Q: The target is the regulatory protein RecX from Arcanobacterium, possibly just one domain of it. Its sequence is: MVDYAEEADFVRGKRRKKRLSPHEINERRQARNAARTEDEWYALARDVVYRQLAMSDRSEKQLRDALARRDVPEAISEATIKKFRDSGLIDDSKYALAFVRLRAVEKSTSRRKLREELRNRGISGQLAEQALAQVTDTDEYNSAVELVRKKMRASARLEPDVARRRIYGALARRGFSSETIRKAMECAHTDAESDYL

The binder is a nanobody, numbered sequentially along the chain, and it starts as: QVQLQESGGGLVQAGGSLRLSCAASGRNLGVYILGWFRQAPGKEREFVAAVEGIDLNTYNADSVKGRFTISRDNAKNTVSLQMNSLKPEDTAVYYCAAGLLGTRKVEEYQYWGQGTQVTVSS

The two are predicted to dock like this:
């Protein structure tokens, strides 16, 4: 394992941690980078990708961003990403499918919001739409209804108009359409009045 | 985060063969080096063989070179140890192990199986 966990805040002899200026931090990083051999860069790149993937599933974009944050040269990043892609450890199609499936289980958001989240992870177009096909219009509507029910309970002490506006806003921020929100609010309101316990 | 389960141990006569298997579970198992260690009663756990997840490079202890072959199936998330020409001194509990950085040292492996007994009779 390439051990590059922290900037050297910790020096033998218990020298006090010195607050470095942004300029001093940047200079130390650039000096360290300039001292690296090509082999050391490849070892760092491999370690970065290994550690990221050991923690959770990652999109190719997330891994490229992680490599860029560590100043890994473009050629080395590309070679490293290619090796992991060829091995199957980087697979944006598989990532997108799992991402949407997890969110569908949680009932936390609309397809519109999921599409935006996938785009932020570098996944768009047909690949994104294939993953989003796992969520039907009915699934999305049911998710909206369940979210409204949850929000109604949280807003039970508010004036009806205030509660309605807050619930509407919460669902809108999650990407649900005005029509879906109105239908979901009507459904949940009717259920609350008809509580069968 | 990685769980390992060995199988395939048993009693075998000297000169015989045995194949150990280790089923791994967890996220993104291909990032780990997978290895076999062994421990005879009263002795320290010692390195036997390891295989990298991506490059599939293998490493063997000198004492088993030419006799033991480690292999890995990333589709099934298994690692196997083919043990040929077994000797009584190969008698030990064999452990499957996983670590992020490929070395021969016990302390660099974070995850371990329960072990499987291999006994080689004279």
């Amino acid at each position: 394992m390439v051990d590059y966990a922290e900037e050297a805040d910790f020096v033998r002899g218990k020298r006090r941690k010195k607050r470095l200026s942004p300029h001093e931090i940047n200079e130390r990083r650039q000096a360290r980078n300039a001292a690296r051999t090509e082999d050391e860069w490849y070892a760092l790149a491999r370690d970065v990708v290994y550690r990221q993937l050991a923690m959770s599933d990652r999109s190719e974009k997330q891994l490229r961003d992680a490599l860029a944050r560590r100043d890994v040269p473009e050629a080395i990043s590309e070679a490293t990403i290619k090796k992991f892609r060829d091995s199957g450890l980087i697979d944006d199609s598989k990532y997108a499918l799992a991402f949407v499936r997890l969110r569908a289980v949680e009932k936390s958001t609309s397809r519109r919001k999921l599409r935006e989240e996938l785009r932020n992870r570098g996944i768009s177009g047909q690949l994104a739409e294939q993953a989003l096909a796992q969520v039907t219009d009915t699934d999305e509507y049911n998710s909206a209804v369940e979210l409204v029910r949850k929000k109604m309970r949280a807003s039970a002490r508010l004036e009806p108009d205030v509660a309605r506006r807050r619930i509407y806003g919460a669902l809108a921020r999650r990407g649900f359409s005005s029509e879906t929100i109105r239908k979901a609010m009507e459904c949940a309101h009717t259920d609350a009045e008809s509580d069968y316990l | 985060q990685v769980q390992l389960q060995e199988s395939g141990g048993g009693l075998v006569q000297a000169g015989g063969s045995l194949r150990l298997s280790c089923a791994a579970s967890g996220r993104n198992l291909g990032v780990y080096i997978l290895g076999w260690f062994r421990q005879a009663p009263g002795k320290e756990r010692e390195f036997v063989a390891a295989v990298e997840g991506i490059d599939l490079n293998t490493y063997n202890a000198d004492s088993v070179k030419g006799r033991f072959t480690i292999s890995r199936d990333n589709a099934k998330n298994t690692v196997s140890l083919q043990m040929n020409s077994l000797k009584p001194e190969d008698t030990a509990v064999y452990y499957c192990a996983a670590g992020l950085l490929g070395t021969r040292k016990v302390e660099e492996y974070q995850y371990w199986g329960q072990g499987t007994q291999v006994t080689v009779s004279s």

Where does it sit?

A: On a mostly helical patch of the target: Arg46, Asp47, Tyr50, Arg51, Leu53, Ala54, Met55, Thr80, Lys83, Phe84 and Ser87, with Ser56, Asp57 and Leu89 in loops. All structures and binding effects here are computed predictions, with no experimental measurements behind them. Each design is compared with the baseline, the best one so far.

Q: What's the predicted verdict on N28G, G30R, I54F and L101G together?

A: Unfavourable, with weaker binding. In the baseline, the binder's Asn28 in CDR1 hydrogen-bonds to the backbone of target Leu53, while its Ile54 in CDR2 nestles against target Tyr50, Lys83, Phe84, Ser87 and Leu89. Glycine removes the first side chain and phenylalanine may crowd the second site, but the variant has no reliable pose, and blame can't be assigned.

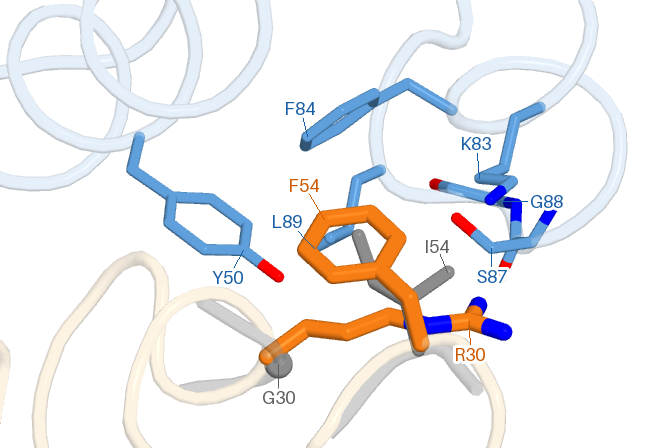
I54F and G30R on the baseline pose near target Tyr50, Phe84 and Leu89, with old side chains gray, new ones orange and target residues blue. In every panel, a dashed line is a polar contact in that particular model; a bond that most other predictions lack is treated as absent in the text.

Q: Do N28L, I54T and L100F bring about stronger binding than the baseline's?

A: No, predicted binding weakens, and the placement is uncertain. Leucine lacks the amide of binder Asn28, threonine makes position 54 more polar, and phenylalanine enlarges CDR3's Leu100, which rests on target Ala54. Any of these could contribute.

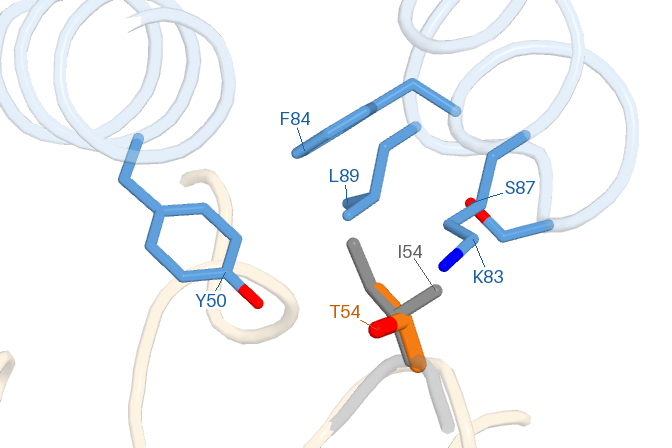
I54T on the baseline pose, beside target Tyr50, Lys83, Phe84, Ser87 and Leu89.

Q: Do N28G, G30R and L101G, with Ile54 left alone, weaken or strengthen binding?

A: They're predicted to weaken it, again without a dependable pose, so the first design's loss doesn't require I54F. Binder Gly30 only grazes target Leu89 and Leu101 has no steady partner, which makes losing Asn28 a plausible but unproven cause.

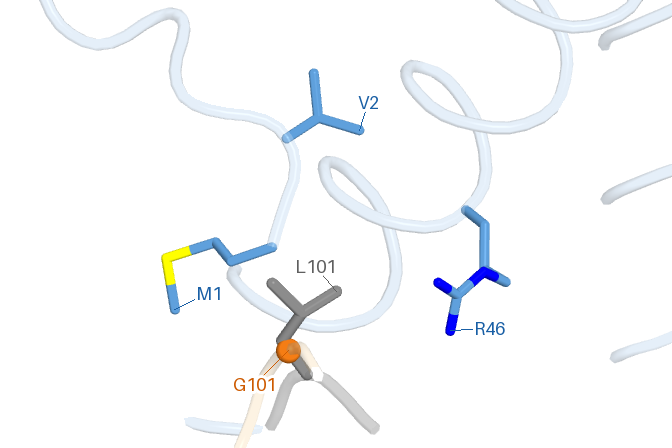
L101G on the baseline pose, with target Met1, Val2 and Arg46.

Q: True or false: L100F alone strengthens binding.

A: False; modelled binding gets weaker. The binder's Leu100 lies against target Ala54, and with phenylalanine no convincing arrangement emerges. A broad, rigid ring probably fits this spot less well than an aliphatic chain.

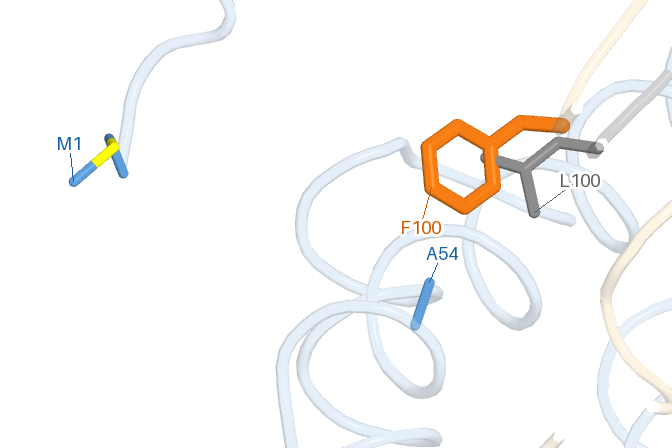
L100F with target Met1 and Ala54.

Q: Any binding penalty from G102P?

A: None predicted, and no bonus either. The pose shifts, but neither glycine nor proline at this CDR3 position keeps a steady contact with the target. The loop seems to tolerate a stiffer backbone. The starting design remains the baseline.

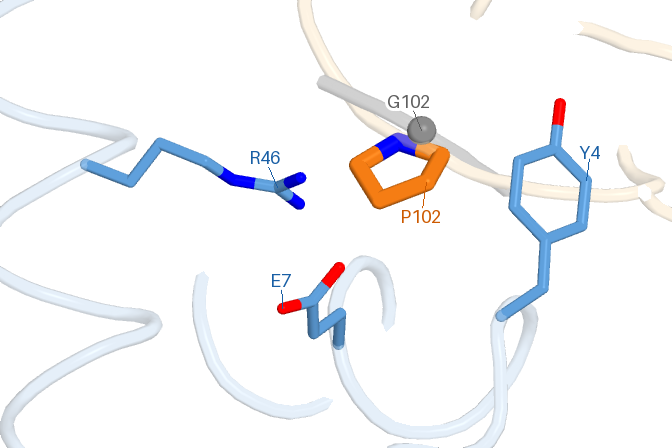
G102P near target Tyr4, Glu7 and Arg46, with the old binder laid onto the new pose.

Q: How do N28S, G30D, V31P and L101Q fare?

A: Unfavourably: weaker binding is expected, with no settled pose. The binder's Val31 normally touches target Tyr50, Leu53 and Leu89. Proline there could distort CDR1, serine may not reach as Asn28 does, and aspartate puts a charge near the target's greasy Leu89. These effects can't be separated.

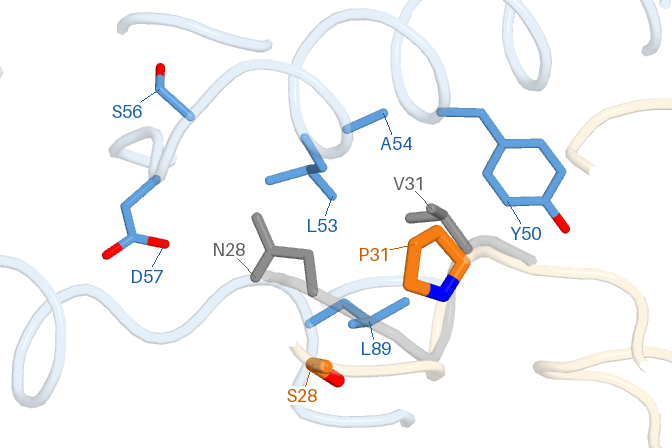
V31P and N28S on the baseline pose, near target Tyr50, Leu53, Ala54 and Leu89.

Q: Does R27G bind more strongly than the baseline?

A: No, it's predicted to bind more weakly. Arg27 in the binder's CDR1 hydrogen-bonds to the backbone of target Met55 and leans on target Ser56. Glycine has no side chain to offer, and the complex loses its clear placement, suggesting that the arginine helps anchor the loop.

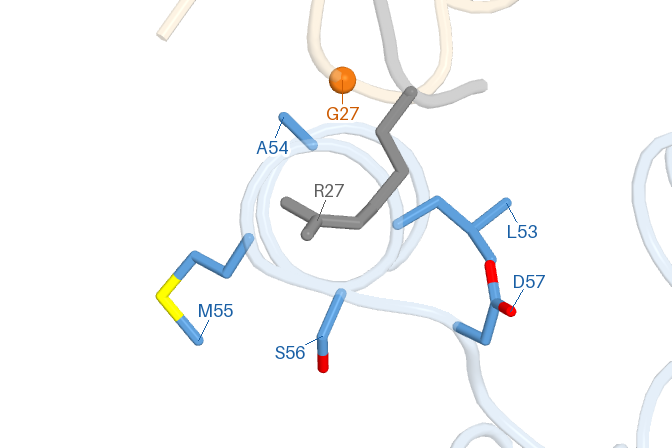
R27G beside target Leu53, Ala54, Met55, Ser56 and Asp57.

Q: Do R27T, G30K and L101Y weaken or strengthen binding?

A: They weaken it in the prediction, leaving the pose unresolved. Threonine is far too short to reach as the binder's Arg27 does. That fits the glycine result, although the new lysine and tyrosine may also matter.

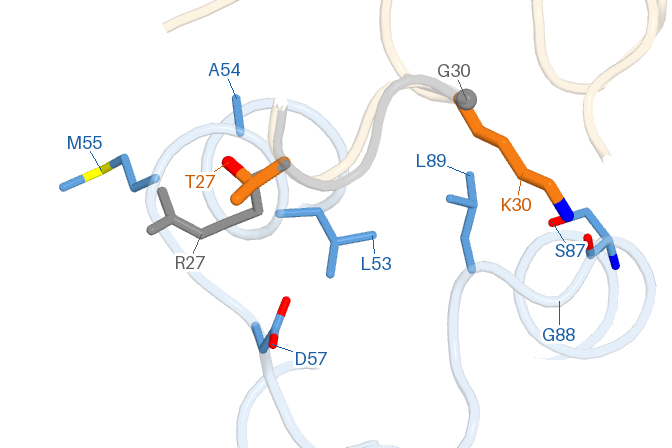
R27T and G30K on the baseline pose, near target Met55, Asp57 and Leu89.

Q: True or false: I54E improves binding.

A: False; computed binding is weaker, with no trustworthy pose. Glutamate might seem a partner for target Lys83, but the binder's Ile54 also touches target Tyr50, Phe84 and Leu89. Burying a charge among those side chains probably costs more than a salt bridge could repay.

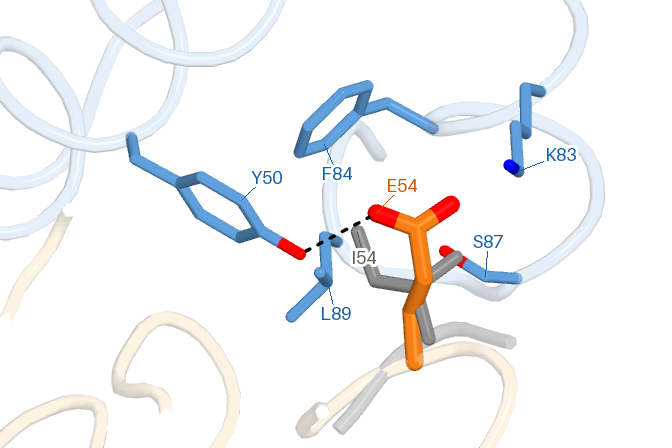
I54E with target Tyr50, Lys83, Phe84, Ser87 and Leu89.

Q: Is there a penalty for G30M, D55Y and G102P?

A: None; it's a predicted bonus, and this becomes the baseline. Binder Met30 now rests on target Leu89. Binder Tyr55 gives up the aspartate's salt bridge to target Lys83 and lies against Arg46, Lys83 and Phe84, as a ring can do with long side chains and other rings. Binder Pro102 brushes target Tyr4, Arg46 and Asp47.

The pose shifts too: binder Arg27 gains a salt bridge to target Asp57, Asn28 meets target Leu89, and Glu52 hydrogen-bonds to target Tyr50. Since G102P alone is neutral, the other mutations probably matter, though neither is isolated.

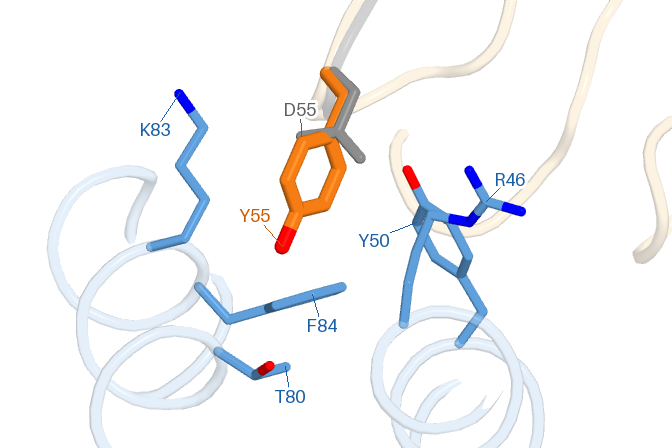
D55Y with target Arg46, Tyr50, Thr80, Lys83 and Phe84, the old binder laid onto the new pose.

Q: And the verdict on I54V?

A: Favourable: predicted binding improves, and the mutation is kept. Like the isoleucine, binder Val54 hydrogen-bonds through its backbone to target Tyr50 and sits against Tyr50, Lys83 and Phe84. It trades target Leu89 for Ser87, while binder Glu52 settles against target Arg46. Still branched and hydrophobic but one carbon smaller, valine may let CDR2 seat more comfortably.

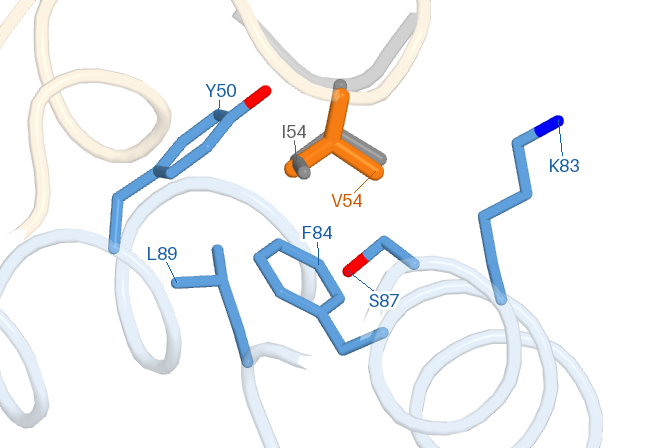
I54V with target Tyr50, Lys83, Phe84, Ser87 and Leu89.

Q: Do L29P, L56R and L100M give stronger binding than this baseline?

A: No, predicted binding weakens sharply, and they're dropped. Binder positions 29 and 56 have no steady target contact before or after, and Met100 actually adds target Tyr50 and Arg51 to the leucine's contact with Ala54. The contacts don't explain the loss.

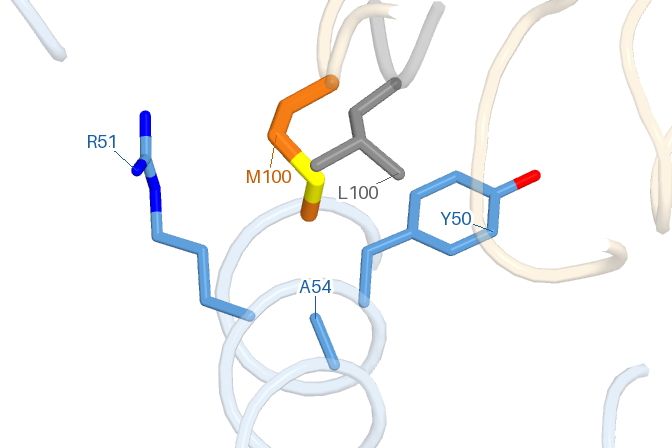
L100M with target Tyr50, Arg51 and Ala54.

Q: Do R27K, V31I and V54M weaken or strengthen binding?

A: They're predicted to weaken it greatly, and no reliable pose remains. Lysine keeps the charge that binder Arg27 offers target Asp57 but has fewer ways to hydrogen-bond. The other mutations enlarge two binder valines that both touch target Tyr50. Crowding is plausible, though no single cause is established.

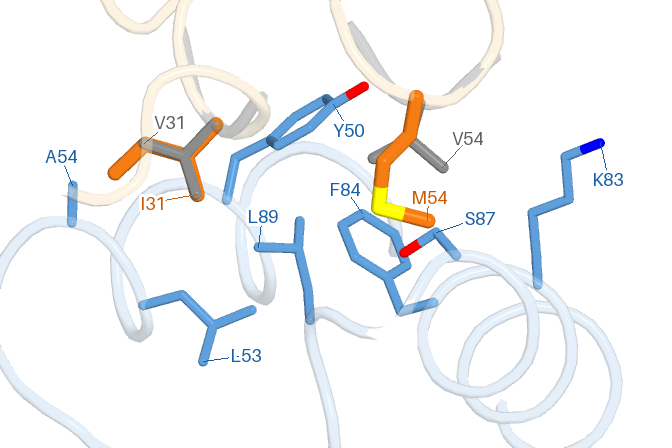
V54M and V31I on the baseline pose, near target Tyr50, Leu53, Phe84 and Leu89.

Q: True or false: V31F, Y55W and L101E strengthen binding.

A: False; modelled binding gets much weaker, and the placement is unclear. Larger aromatics replace binder Val31, tucked against target Tyr50, Leu53, Ala54 and Leu89, and binder Tyr55, against target Arg46, Lys83 and Phe84. Glutamate also puts a negative charge where Leu101 skims target Asp47 and Arg51. Bulk, repulsion or both could be responsible.

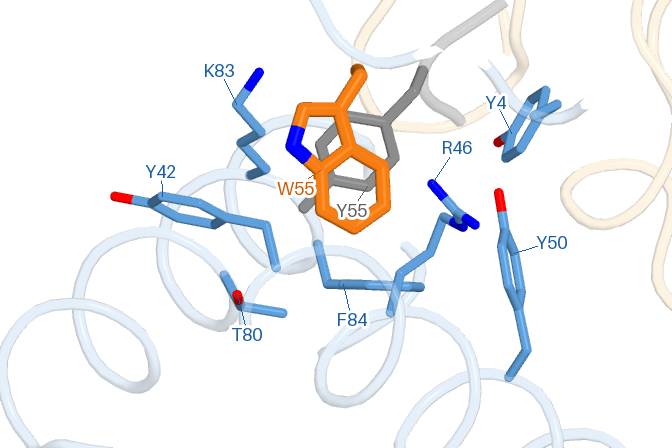
Y55W with target Arg46, Tyr50, Thr80, Lys83 and Phe84.

Q: Any penalty from L100M, L101P, K105R and E108D, all in CDR3?

A: None; the prediction shows a gain, and all four join the baseline. Binder Met100 keeps the contact with target Ala54 and adds Arg51. Pro101 presses against target Tyr50, where the leucine only skimmed Asp47 and Arg51, and binder Glu52 also packs against Tyr50. Binder positions 105 and 108 still lack steady contacts. A flexible methionine followed by two prolines may suit this helix face, but the credit belongs to the set.

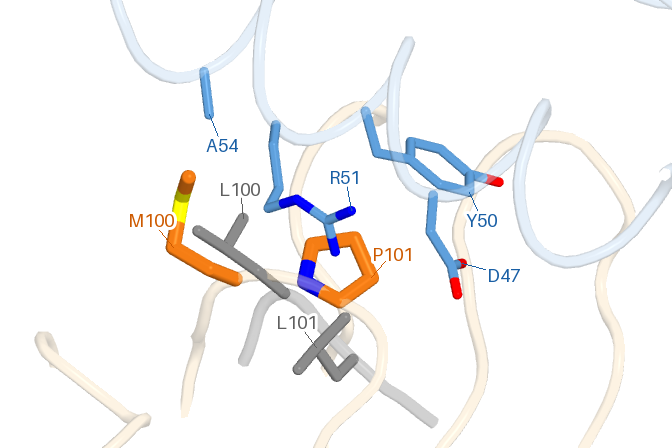
L101P and L100M with target Asp47, Tyr50, Arg51 and Ala54.

Q: What's the verdict on R27Y, V31F and V54A?

A: Very unfavourable: far weaker binding is predicted, with no dependable pose. Binder Arg27 only grazes target Asp57 in this baseline, but tyrosine removes its charge. Phenylalanine may overfill the space of binder Val31 beside target Leu53, Ala54 and Leu89, while alanine may underfill that of Val54 beside target Tyr50 and Phe84. Their shares are unknown.

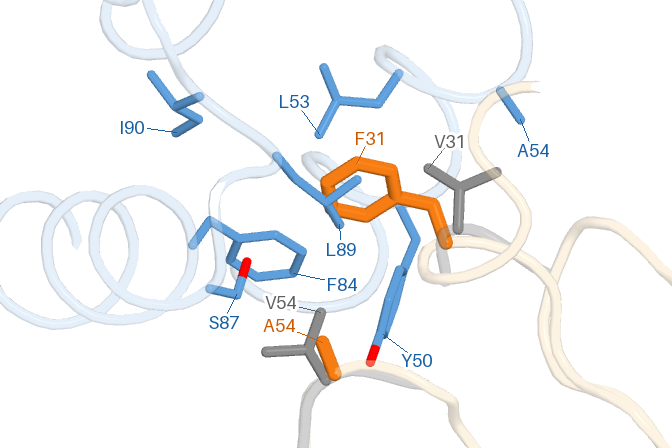
V54A and V31F on the baseline pose, near target Tyr50, Leu53, Phe84 and Leu89.

Q: Do L29P, L56R and N57T bring about stronger binding than the baseline's?

A: Yes, stronger binding is predicted, and they're kept. None of the new residues holds a steady target contact, and binder Asn57's light touch on target Arg46 disappears. Elsewhere, binder Arg27 gains hydrogen bonds to the backbone of target Leu53, Ala54 and Ser56, while Val31 loses target Leu89 and Glu52 loses target Tyr50.

The effect is probably indirect, through loop shape. L29P and L56R also belong to the earlier design with L100M that fares so poorly, so their effect seems to depend on the surrounding sequence.

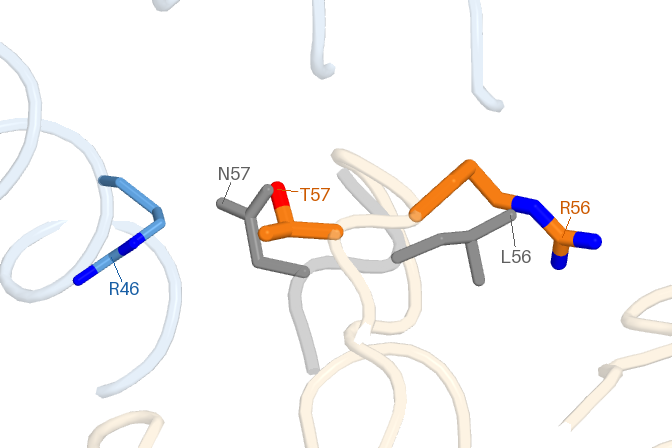
N57T and L56R with target Arg46.

Q: Which design is best overall?

A: That last one. It's predicted to bind far better than the start, though its interface is modelled with only moderate confidence. Its sequence is: QVQLQESGGGLVQAGGSLRLSCAASGRNPMVYILGWFRQAPGKEREFVAAVEGVYRTTYNADSVKGRFTISRDNAKNTVSLQMNSLKPEDTAVYYCAAGMPPTRRVEDYQYWGQGTQVTVSS

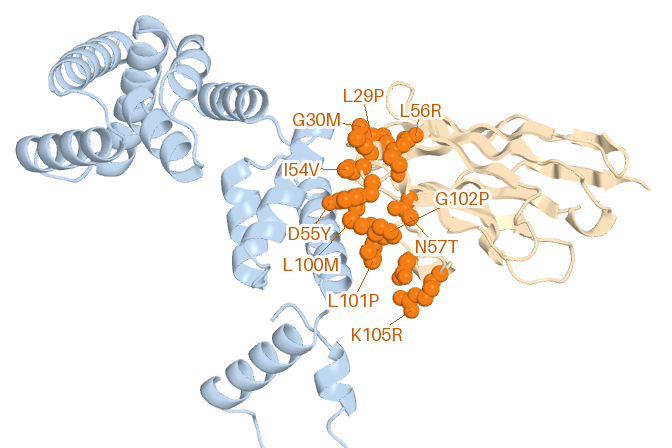
The whole final complex, with the target pale blue, the binder pale orange and side chains that differ from the start as orange spheres.

Q: So what does this target want from a binder?

A: The predictions favour a hydrophobic core with polar anchors on either side. In the core, binder Val31 covers target Tyr50, Leu53 and Ala54, and binder Val54 meets target Tyr50, Lys83, Phe84 and Ser87. Both appear to suit small, branched side chains. Around them, the best design places Met30 on target Leu89, Tyr55 on target Arg46, Lys83 and Phe84, and Met100, Pro101 and Pro102 along the target helix from Arg46 to Ala54, though these arrive in combinations.

On one side, binder Arg27 hydrogen-bonds to the target backbone and pairs with target Asp57, while binder Asn28 bonds to the backbone of target Leu53. On the other, binder Glu52 forms a salt bridge with target Arg46.

The clearest things to avoid, each predicted to hurt on its own, are removing the side chain at binder position 27, a negative charge at 54 and phenylalanine at 100. Replacing Asn28 or enlarging Val31 also looks unfavourable, but that evidence comes only from combined mutations.